# Reading the interface of a minibinder, mutation by mutation

The target is a bacterial CsbD-like domain-containing protein.

Target sequence: MNWDIIEGKWKEYKGKAQTQWGKLTDDDLDQVEGNRTELAGKIQARYGKSRDEAEKEIDNWLDKH

Starting minibinder: PPTLDELVAELLRLIAEKPPSLRAIERTLDRIAELDPEQAERVDVIGLIAARESGVPDATFRAIRRLFRRFRARSAALREERANQ

Backbone model:
């Protein structure tokens, strides 16, 4: 059986994303599917931030541990 | 030829090496971009999280992040090029 490693890793990591961005719903994170651009879009929508601000937050999150 | 899953598995293995080989990571990212540039934005997130989890020094993480930035740019260029054909 082939397993999509990207999908599995996102399922593992999306809880960390929800901890960082509590306004993101489970449906938001499922729709993101680990895609950086989609994550930035959800942050923009839920937090009312610019694309640049959302991208910076993603970079800061990835820089943390 | 390797599948996307096989290349991603190799990428994650290389990131977990102590110390990681930046050249090997870059080569694997190039192969992923050529094979499936549509997946670059997903590979980016999971790869950088894995790099952070491996506990590499900050300078090494920044070097890996630069490789991923180039990978996203190359993948975007490939997507655009192929859409024009």
């Amino acid at each position: 059986m082939n397993w999509d490693i990207i999908e599995g890793k996102w399922k593992e990591y999306k809880g960390k994303a929800q901890t960082q961005w509590g306004k993101l719903t489970d449906d938001d994170l499922d729709q993101v599917e680990g895609n950086r651009t989609e994550l930035a879009g959800k942050i923009q929508a839920r937090y009312g931030k610019s694309r640049d601000e959302a991208e910076k937050e993603i970079d800061n999150w990835l820089d943390k541990h | 030829p390797p599948t996307l899953d096989e290349l991603v598995a190799e990428l994650l293995r290389l990131i977990a090496e102590k110390p990681p080989s930046l050249r090997a990571i870059e080569r694997t990212l190039d192969r992923i971009a050529e094979l499936d540039p549509e997946q670059a934005e997903r590979v980016d997130v999971i790869g950088l999280i894995a790099a952070r989890e491996s506990g590499v020094p900050d300078a090494t993480f920044r070097a890996i992040r630069r490789l991923f930035r180039r990978f996203r740019a190359r993948s975007a260029a490939l997507r655009e090029e192929r859409a024009n054909q």

All structures and changes in binding described here come from computation rather than experiment.

## Round 1

Q: The starting design is the first template. What do Val45Phe and Ile49Arg, both in its helix 3, do to binding?

A: Predicted affinity decreases sharply, and the template stays. Binder Val45 lies against target Arg36, while binder Ile49 meets target Tyr13, Trp61 and Leu62. Both replacements are larger, and one brings charge to a mostly hydrophobic patch. The variant cannot be placed reliably on the target, so its contacts and each mutation's share of the loss are unknown.

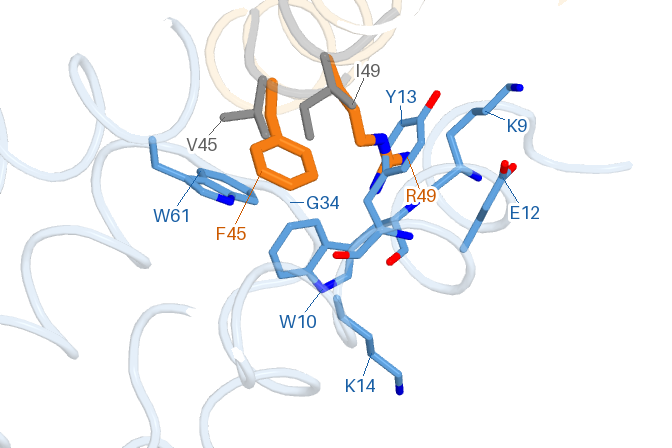
Val45Phe and Ile49Arg are overlaid on the earlier pose, with old side chains gray, new ones orange and target residues, including Trp10, Tyr13 and Trp61, blue. Only one of the repeated predictions is pictured each time, with dashes for its possible hydrogen bonds; the description keeps to bonds found in a majority of the models.

## Round 2

Q: How does the binder fare with Glu41Asp, Val45Lys and Ile49Leu in helix 3?

A: There is a large predicted loss, and the set is dropped. In the template, binder Glu41 hydrogen-bonds to target Thr37 and, backbone to backbone, to target Arg36. No dependable complex emerges for the variant. Lysine at binder position 45 may be repelled by that same arginine, although the shorter Asp41 and differently branched Leu49 could also contribute.

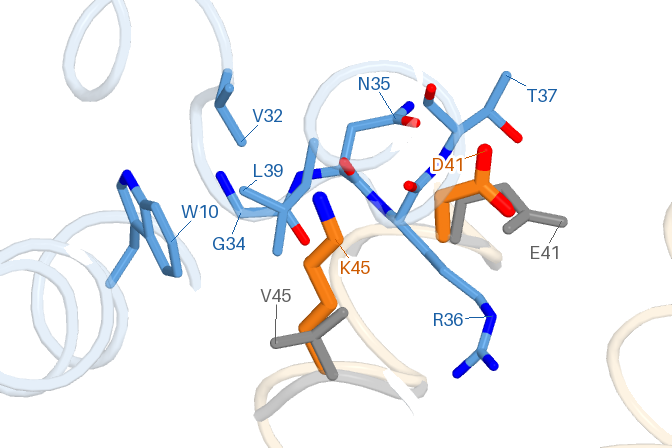
Glu41Asp and Val45Lys are superimposed on the earlier pose near target Asn35, Arg36 and Thr37.

## Round 3

Q: What follows from Leu48Asp and Glu53Asp in binder helix 3, with Phe61Ser in helix 4?

A: They are predicted to impair binding severely and are discarded. Binder Leu48 rests on target Leu62, binder Phe61 on target Asp63, and binder Glu53 forms a salt bridge with target Lys16. The variant's position is uncertain, but making two hydrophobic residues small and polar plausibly costs packing, and aspartate may be too short to reach the lysine.

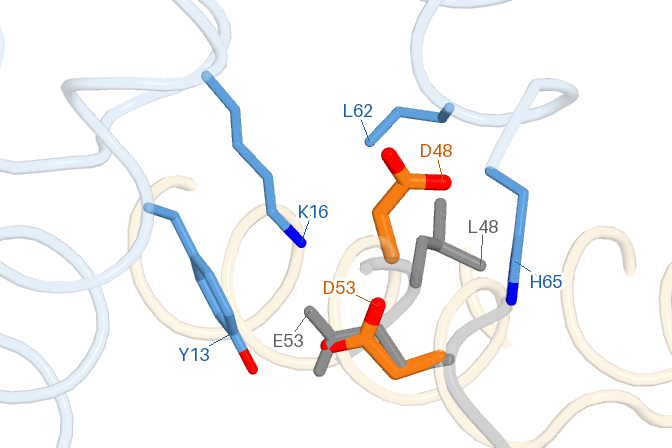
Glu53Asp and Leu48Asp are laid onto the earlier pose beside target Tyr13, Lys16, Leu62 and His65.

## Round 4

Q: What happens when the binder carries Ile49Arg and Phe61Tyr?

A: Predicted affinity decreases steeply, so the template is unchanged. The pair removes isoleucine's nonpolar contact with target Tyr13, Trp61 and Leu62 and adds a hydroxyl to the ring beside target Asp63. Without a trustworthy model of the complex, the two effects cannot be separated.

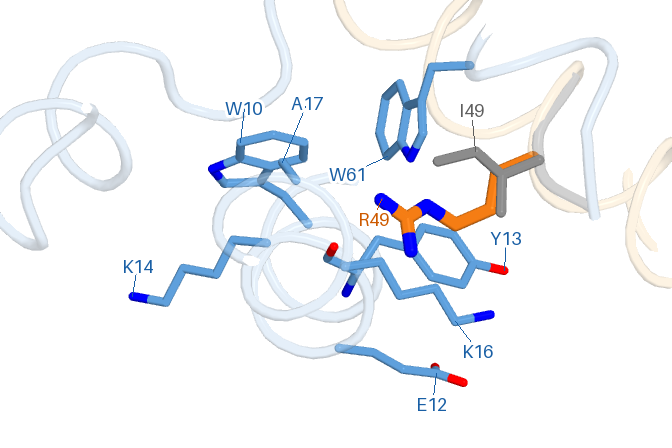
Ile49Arg is overlaid on the earlier pose near target Tyr13, Lys16 and Trp61.

## Round 5

Q: What is the effect of Asp5Val in binder helix 1 together with Arg42Gln in helix 3?

A: The result is a large predicted loss, and neither is kept. Binder Asp5 hydrogen-bonds to the backbone of target Ile5. Binder Arg42 bonds to the backbone of target Glu33 and lies along target Ile6, Gly34 and Asn35. The new contacts are unresolved, but valine's side chain cannot hydrogen-bond and glutamine has less reach than arginine. These costs may outweigh removing a negative charge near target Asp4.

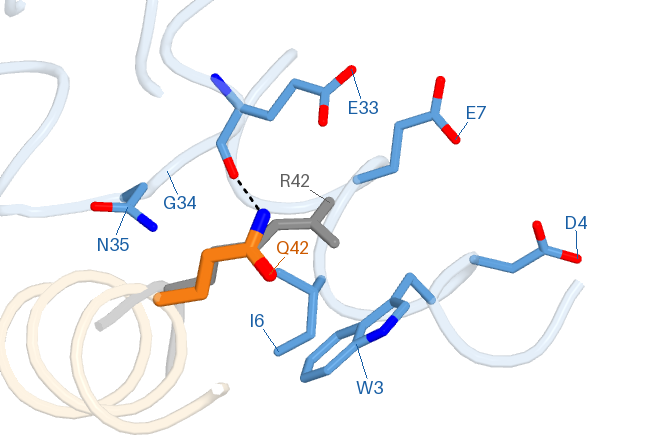
Arg42Gln is shown with target Ile6, Glu33, Gly34 and Asn35.

## Round 6

Q: What does the binder mutation Ile49Arg do alone?

A: It is predicted to impair binding greatly and is set aside. Isoleucine's packing against target Tyr13, Trp61 and Leu62 gives way to no well-defined binding mode. In this template, arginine apparently cannot make up for the lost hydrophobic fit, which could also account for rounds 1 and 4.

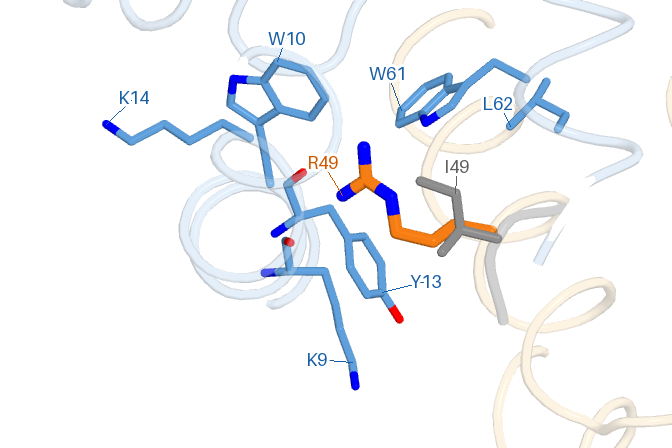
Ile49Arg is superimposed on the earlier pose among target Trp10, Tyr13, Trp61 and Leu62.

## Round 7

Q: How does the binder respond to Val45Phe paired with Phe61Tyr?

A: Predicted affinity increases greatly, and this variant becomes the template. Binder Val45 reached only target Arg36, whereas Phe45 also meets target Trp10, Gly34, Asn35, Leu39, Trp61 and Leu62. Its ring seems to fill a largely hydrophobic hollow that valine left open. Binder Tyr61 exchanges packing against target Asp63 for a hydrogen bond to the backbone of target Leu62.

Nearby, binder Ile46 and Ile49 gain contact with target Trp10, while binder Glu41 loses its hold on target Asn35 and Arg36. Neither mutation is tested alone, so the credit belongs to the pair.

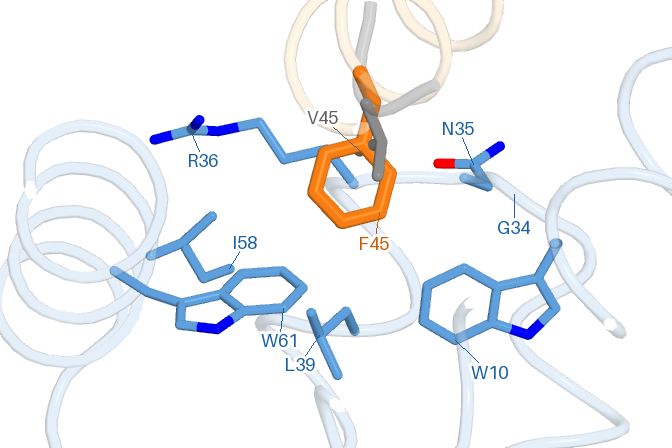
Val45Phe is shown among target Trp10, Arg36, Leu39 and Trp61.

## Round 8

Q: What comes of Glu41Asp in binder helix 3?

A: Predicted affinity is essentially unchanged, and the template keeps glutamate. Binder Glu41 now only grazes target Thr37, and the shorter aspartate makes no lasting contact. Binder Arg52 also shifts from target His65 to target Trp61. With the charge preserved, position 41 seems to have little to lose.

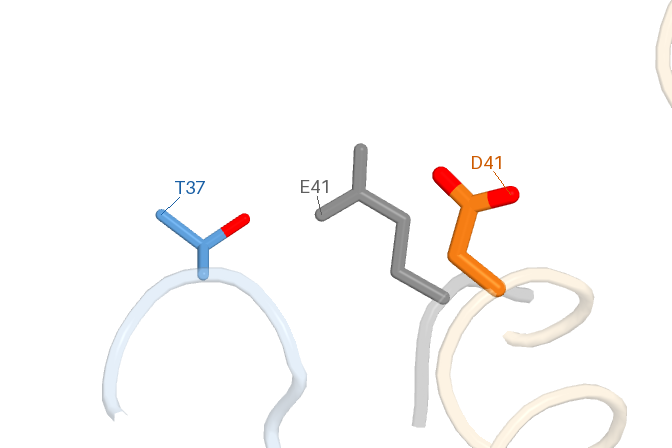
Glu41Asp is shown beside target Thr37.

## Round 9

Q: What do Gln39Met and Ile49Arg in binder helix 3 do alongside Arg66Ala in helix 4?

A: They are predicted to improve binding, and all three enter the template. Binder Ile49 touched target Trp10, Tyr13 and Trp61. Arg49 lies against target Tyr13, Trp61 and Leu62 and hydrogen-bonds to the backbone of target Trp61 and His65, despite the nearby positive charge of target Lys16. Arginine can do both jobs because it has a nonpolar stem and a polar tip. Binder Met39 brushes target Ile6, where glutamine made no stable contact, and binder position 66 makes none before or after.

Arg49 accompanied predicted losses in rounds 1, 4 and 6, none of which had both Phe45 and Tyr61. That pair may seat the binder so that arginine fits, but Met39 or Ala66 could also be responsible.

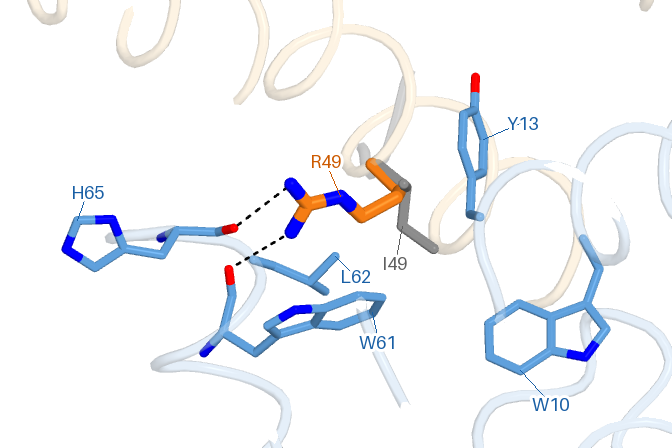
Ile49Arg is shown with target Tyr13, Trp61, Leu62 and His65.

## Round 10

Q: How does Ile46Leu in binder helix 3 affect binding?

A: It brings a large predicted loss, so Ile46 stays. The isoleucine nestles among target Ile6, Lys9, Trp10, Tyr13 and Gly34, while the leucine variant finds no convincing placement. The two side chains are similar in size and hydrophobicity, which suggests that the position of the branch matters here.

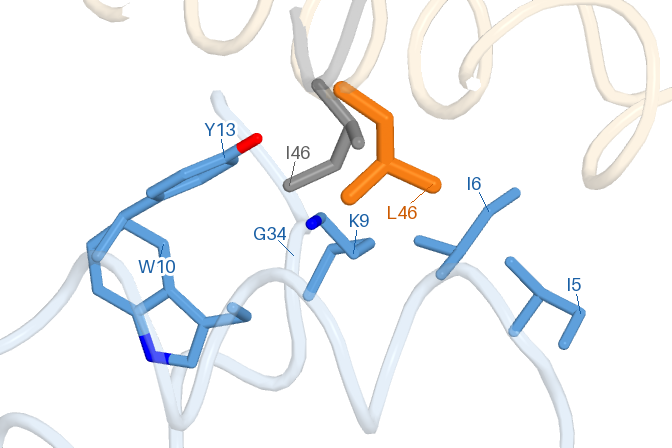
Ile46Leu is laid onto the earlier pose among target Ile6, Lys9, Trp10 and Tyr13.

## Round 11

Q: What results from Arg49Gln and Glu53Ser, a turn apart on binder helix 3?

A: Predicted affinity decreases sharply, and the template stands. Binder Arg49 bonds to the backbone of target Trp61 and His65, and binder Glu53 rests on target Tyr13 while pairing with target Lys16. The modelled complex is too uncertain to read, but glutamine may fall short of that backbone, and serine cannot form a salt bridge.

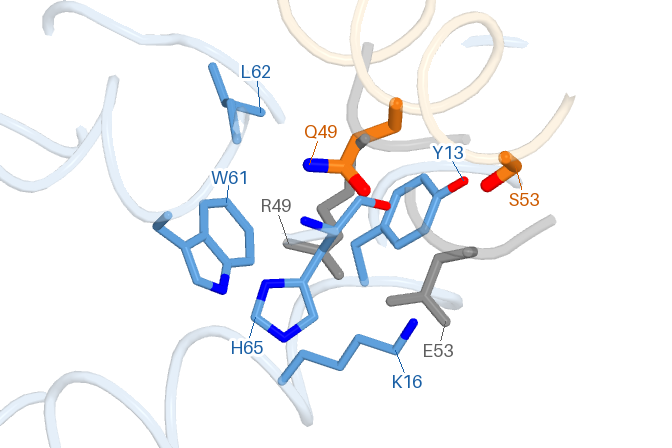
Arg49Gln and Glu53Ser are shown with target Tyr13, Lys16, Trp61 and His65.

## Round 12

Q: What happens with Leu48Glu, Arg52Lys and Glu53Tyr in binder helix 3?

A: The trio is predicted to impair binding severely and is dropped. Binder Leu48 lightly contacts target Leu62, and binder Arg52 hydrogen-bonds to the backbone of target Leu62 and Asp63. Lysine may span those groups less well than arginine's broad tip, and tyrosine lacks the charge to pair with target Lys16. With no reliable structure, these remain possibilities.

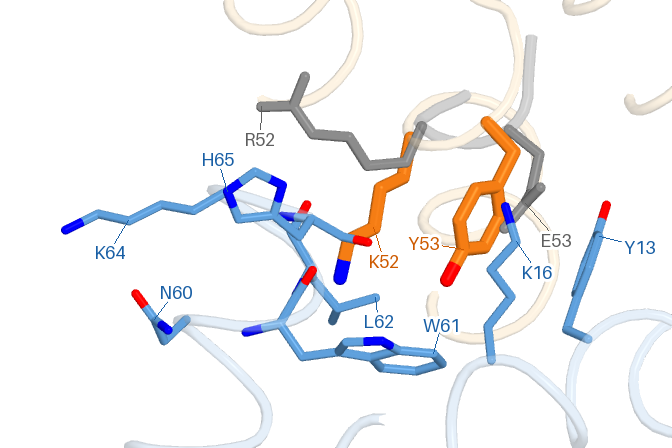
Arg52Lys and Glu53Tyr are overlaid on the earlier pose near target Tyr13, Lys16, Leu62 and His65.

## Round 13

Q: How does the binder fare with Phe45Tyr and Arg49Thr?

A: The predicted loss is large, and neither mutation is carried forward. The variant's contacts cannot be assigned. Tyrosine would push a hydroxyl into the space binder Phe45 occupies among target Trp10, Leu39 and Trp61, and threonine is probably too short for arginine's bonds to the target backbone. Either could be costly.

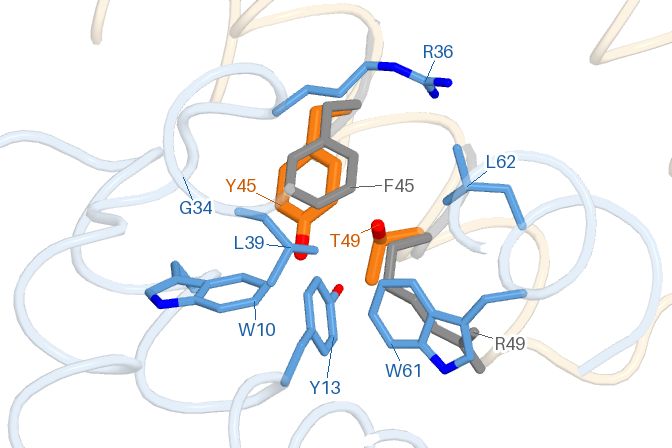
Phe45Tyr and Arg49Thr are superimposed on the earlier pose near target Trp10, Tyr13, Leu39 and Trp61.

## Round 14

Q: What do Phe45Val and Arg49Ile, which restore two of the binder's starting residues, do now?

A: Predicted affinity decreases greatly, so Phe45 and Arg49 remain. Binder Val45 touches only target Arg36, and binder Ile49 meets target Tyr13 and Leu62 without arginine's hydrogen bonds. Neither reaches target Trp61. Binder Glu41, Asp44 and Arg72 regain interactions with target Arg36, but these apparently do not compensate.

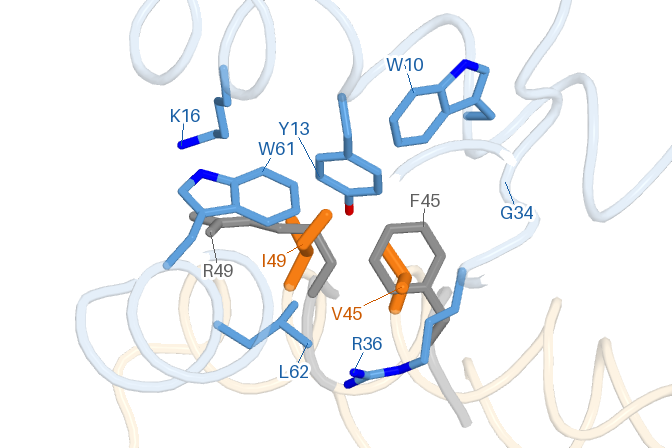
Phe45Val and Arg49Ile are shown with target Trp10, Tyr13, Arg36, Trp61 and Leu62.

## Round 15

Q: What is the effect of Val43Trp in binder helix 3?

A: It is predicted to impair binding heavily, and valine is retained. Binder Val43 only skims target Ile6, whereas tryptophan presses against target Trp3, Ile6 and Gly34. However, binder Asp5 and Val8 lose their contacts with target Ile5, including the hydrogen bond to its backbone. The bulky ring may win local packing by prying the target's N-terminal region away from binder helix 1.

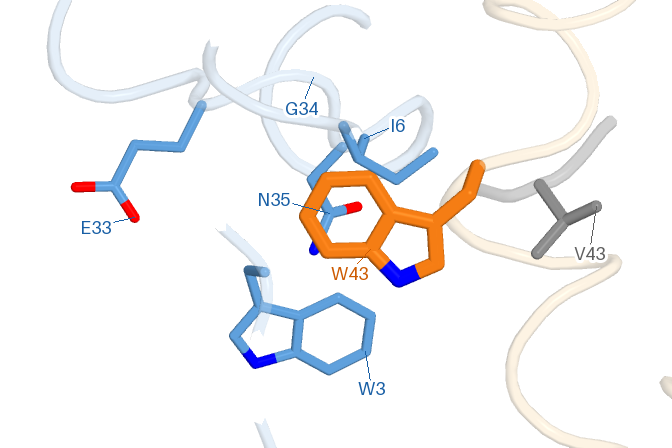
Val43Trp is shown near target Trp3, Ile6 and Gly34, with the old binder laid onto the new pose.

## Round 16

Q: What follows from Arg42His in binder helix 3 and Leu78Lys in helix 4?

A: A large predicted loss follows, leaving the template as it is. Binder Arg42 contacts target Ile6 and Asn35 and bonds to the backbone of target Glu33, which histidine may not reach. Binder Leu78 has no persistent target contact, though replacing it could affect the fold. The variant has no clear docking position to settle the matter.

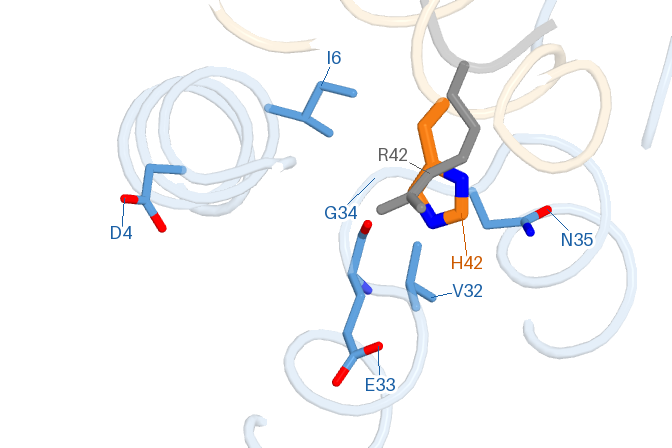
Arg42His is shown near target Ile6, Glu33, Gly34 and Asn35.

## Round 17

Q: How does Asp44Glu in binder helix 3 affect binding?

A: There is a predicted gain, and Glu44 joins the template. The mutation keeps the negative charge and lengthens the side chain by one carbon. Neither residue touches the target consistently, so the contacts do not explain the result.

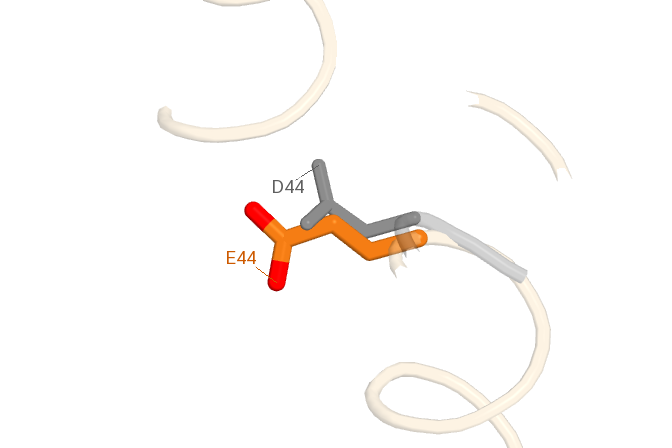
Asp44Glu is shown with no target residue close enough to be drawn.

## Round 18

Q: What comes of Glu53Met in binder helix 3?

A: Predicted affinity decreases steeply, and the template keeps Glu53. Methionine still touches target Lys16 but loses the salt bridge and the contact with target Tyr13. Binder Arg49 also loses its bond to target Trp61, and binder Ile46 its contact with target Gly34. Glutamate may both anchor the helix and offset the repulsion between binder Arg49 and target Lys16.

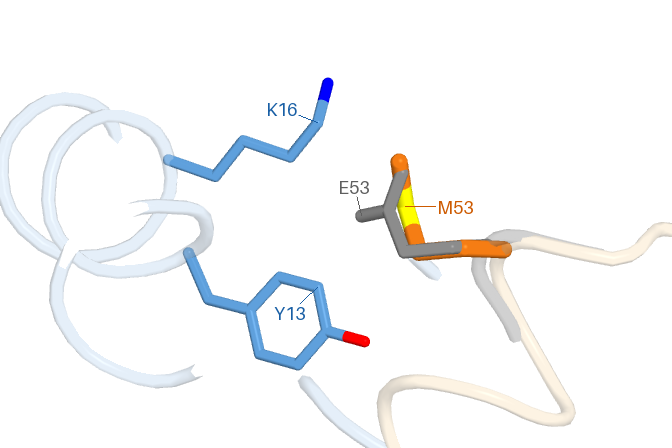
Glu53Met is shown beside target Tyr13 and Lys16.

## What this target wants from a binder

The best design is the template from round 17, with a large predicted gain over the start. It carries Gln39Met, Asp44Glu, Val45Phe, Ile49Arg, Phe61Tyr and Arg66Ala.

Final sequence: PPTLDELVAELLRLIAEKPPSLRAIERTLDRIAELDPEMAERVEFIGLRAARESGVPDATYRAIRALFRRFRARSAALREERANQ

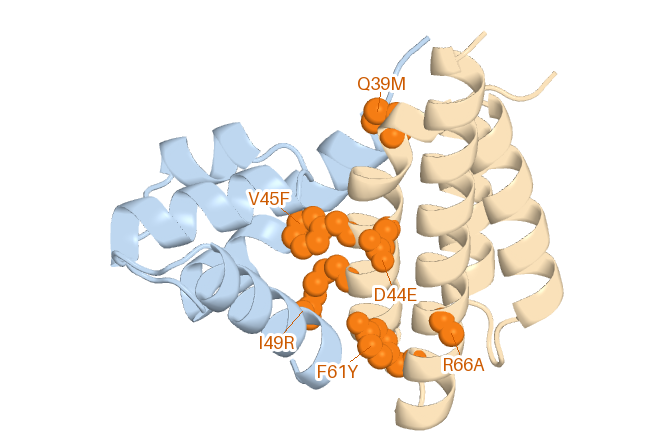
The whole final complex is shown with the target pale blue, the binder pale orange and side chains that differ from the start as orange spheres.

The predictions favor an interface carried by binder helix 3. At its center, they prefer phenylalanine at 45 against target Trp10, Leu39 and Trp61, and β-branched isoleucine at 46 against target Trp10 and Tyr13. Around these they favor long charged side chains: arginines at binder positions 42, 49 and 52 to bond with the target backbone, and glutamate at 53 to pair with target Lys16. Arg49 is favored only in designs that also carry Phe45, Tyr61, Met39 and Ala66, and the evidence for positions 42, 45 and 52 comes from combined mutations.

At the edges, the favored design holds binder Asp5 and Val8 against target Ile5, and binder Tyr61 and Arg65 against target Asp63. Binder Glu44 is preferred for no visible structural reason. The predictions argue against rebranching binder position 46, removing the charge at 53, or adding bulk at 43, where new contacts come at the expense of existing ones.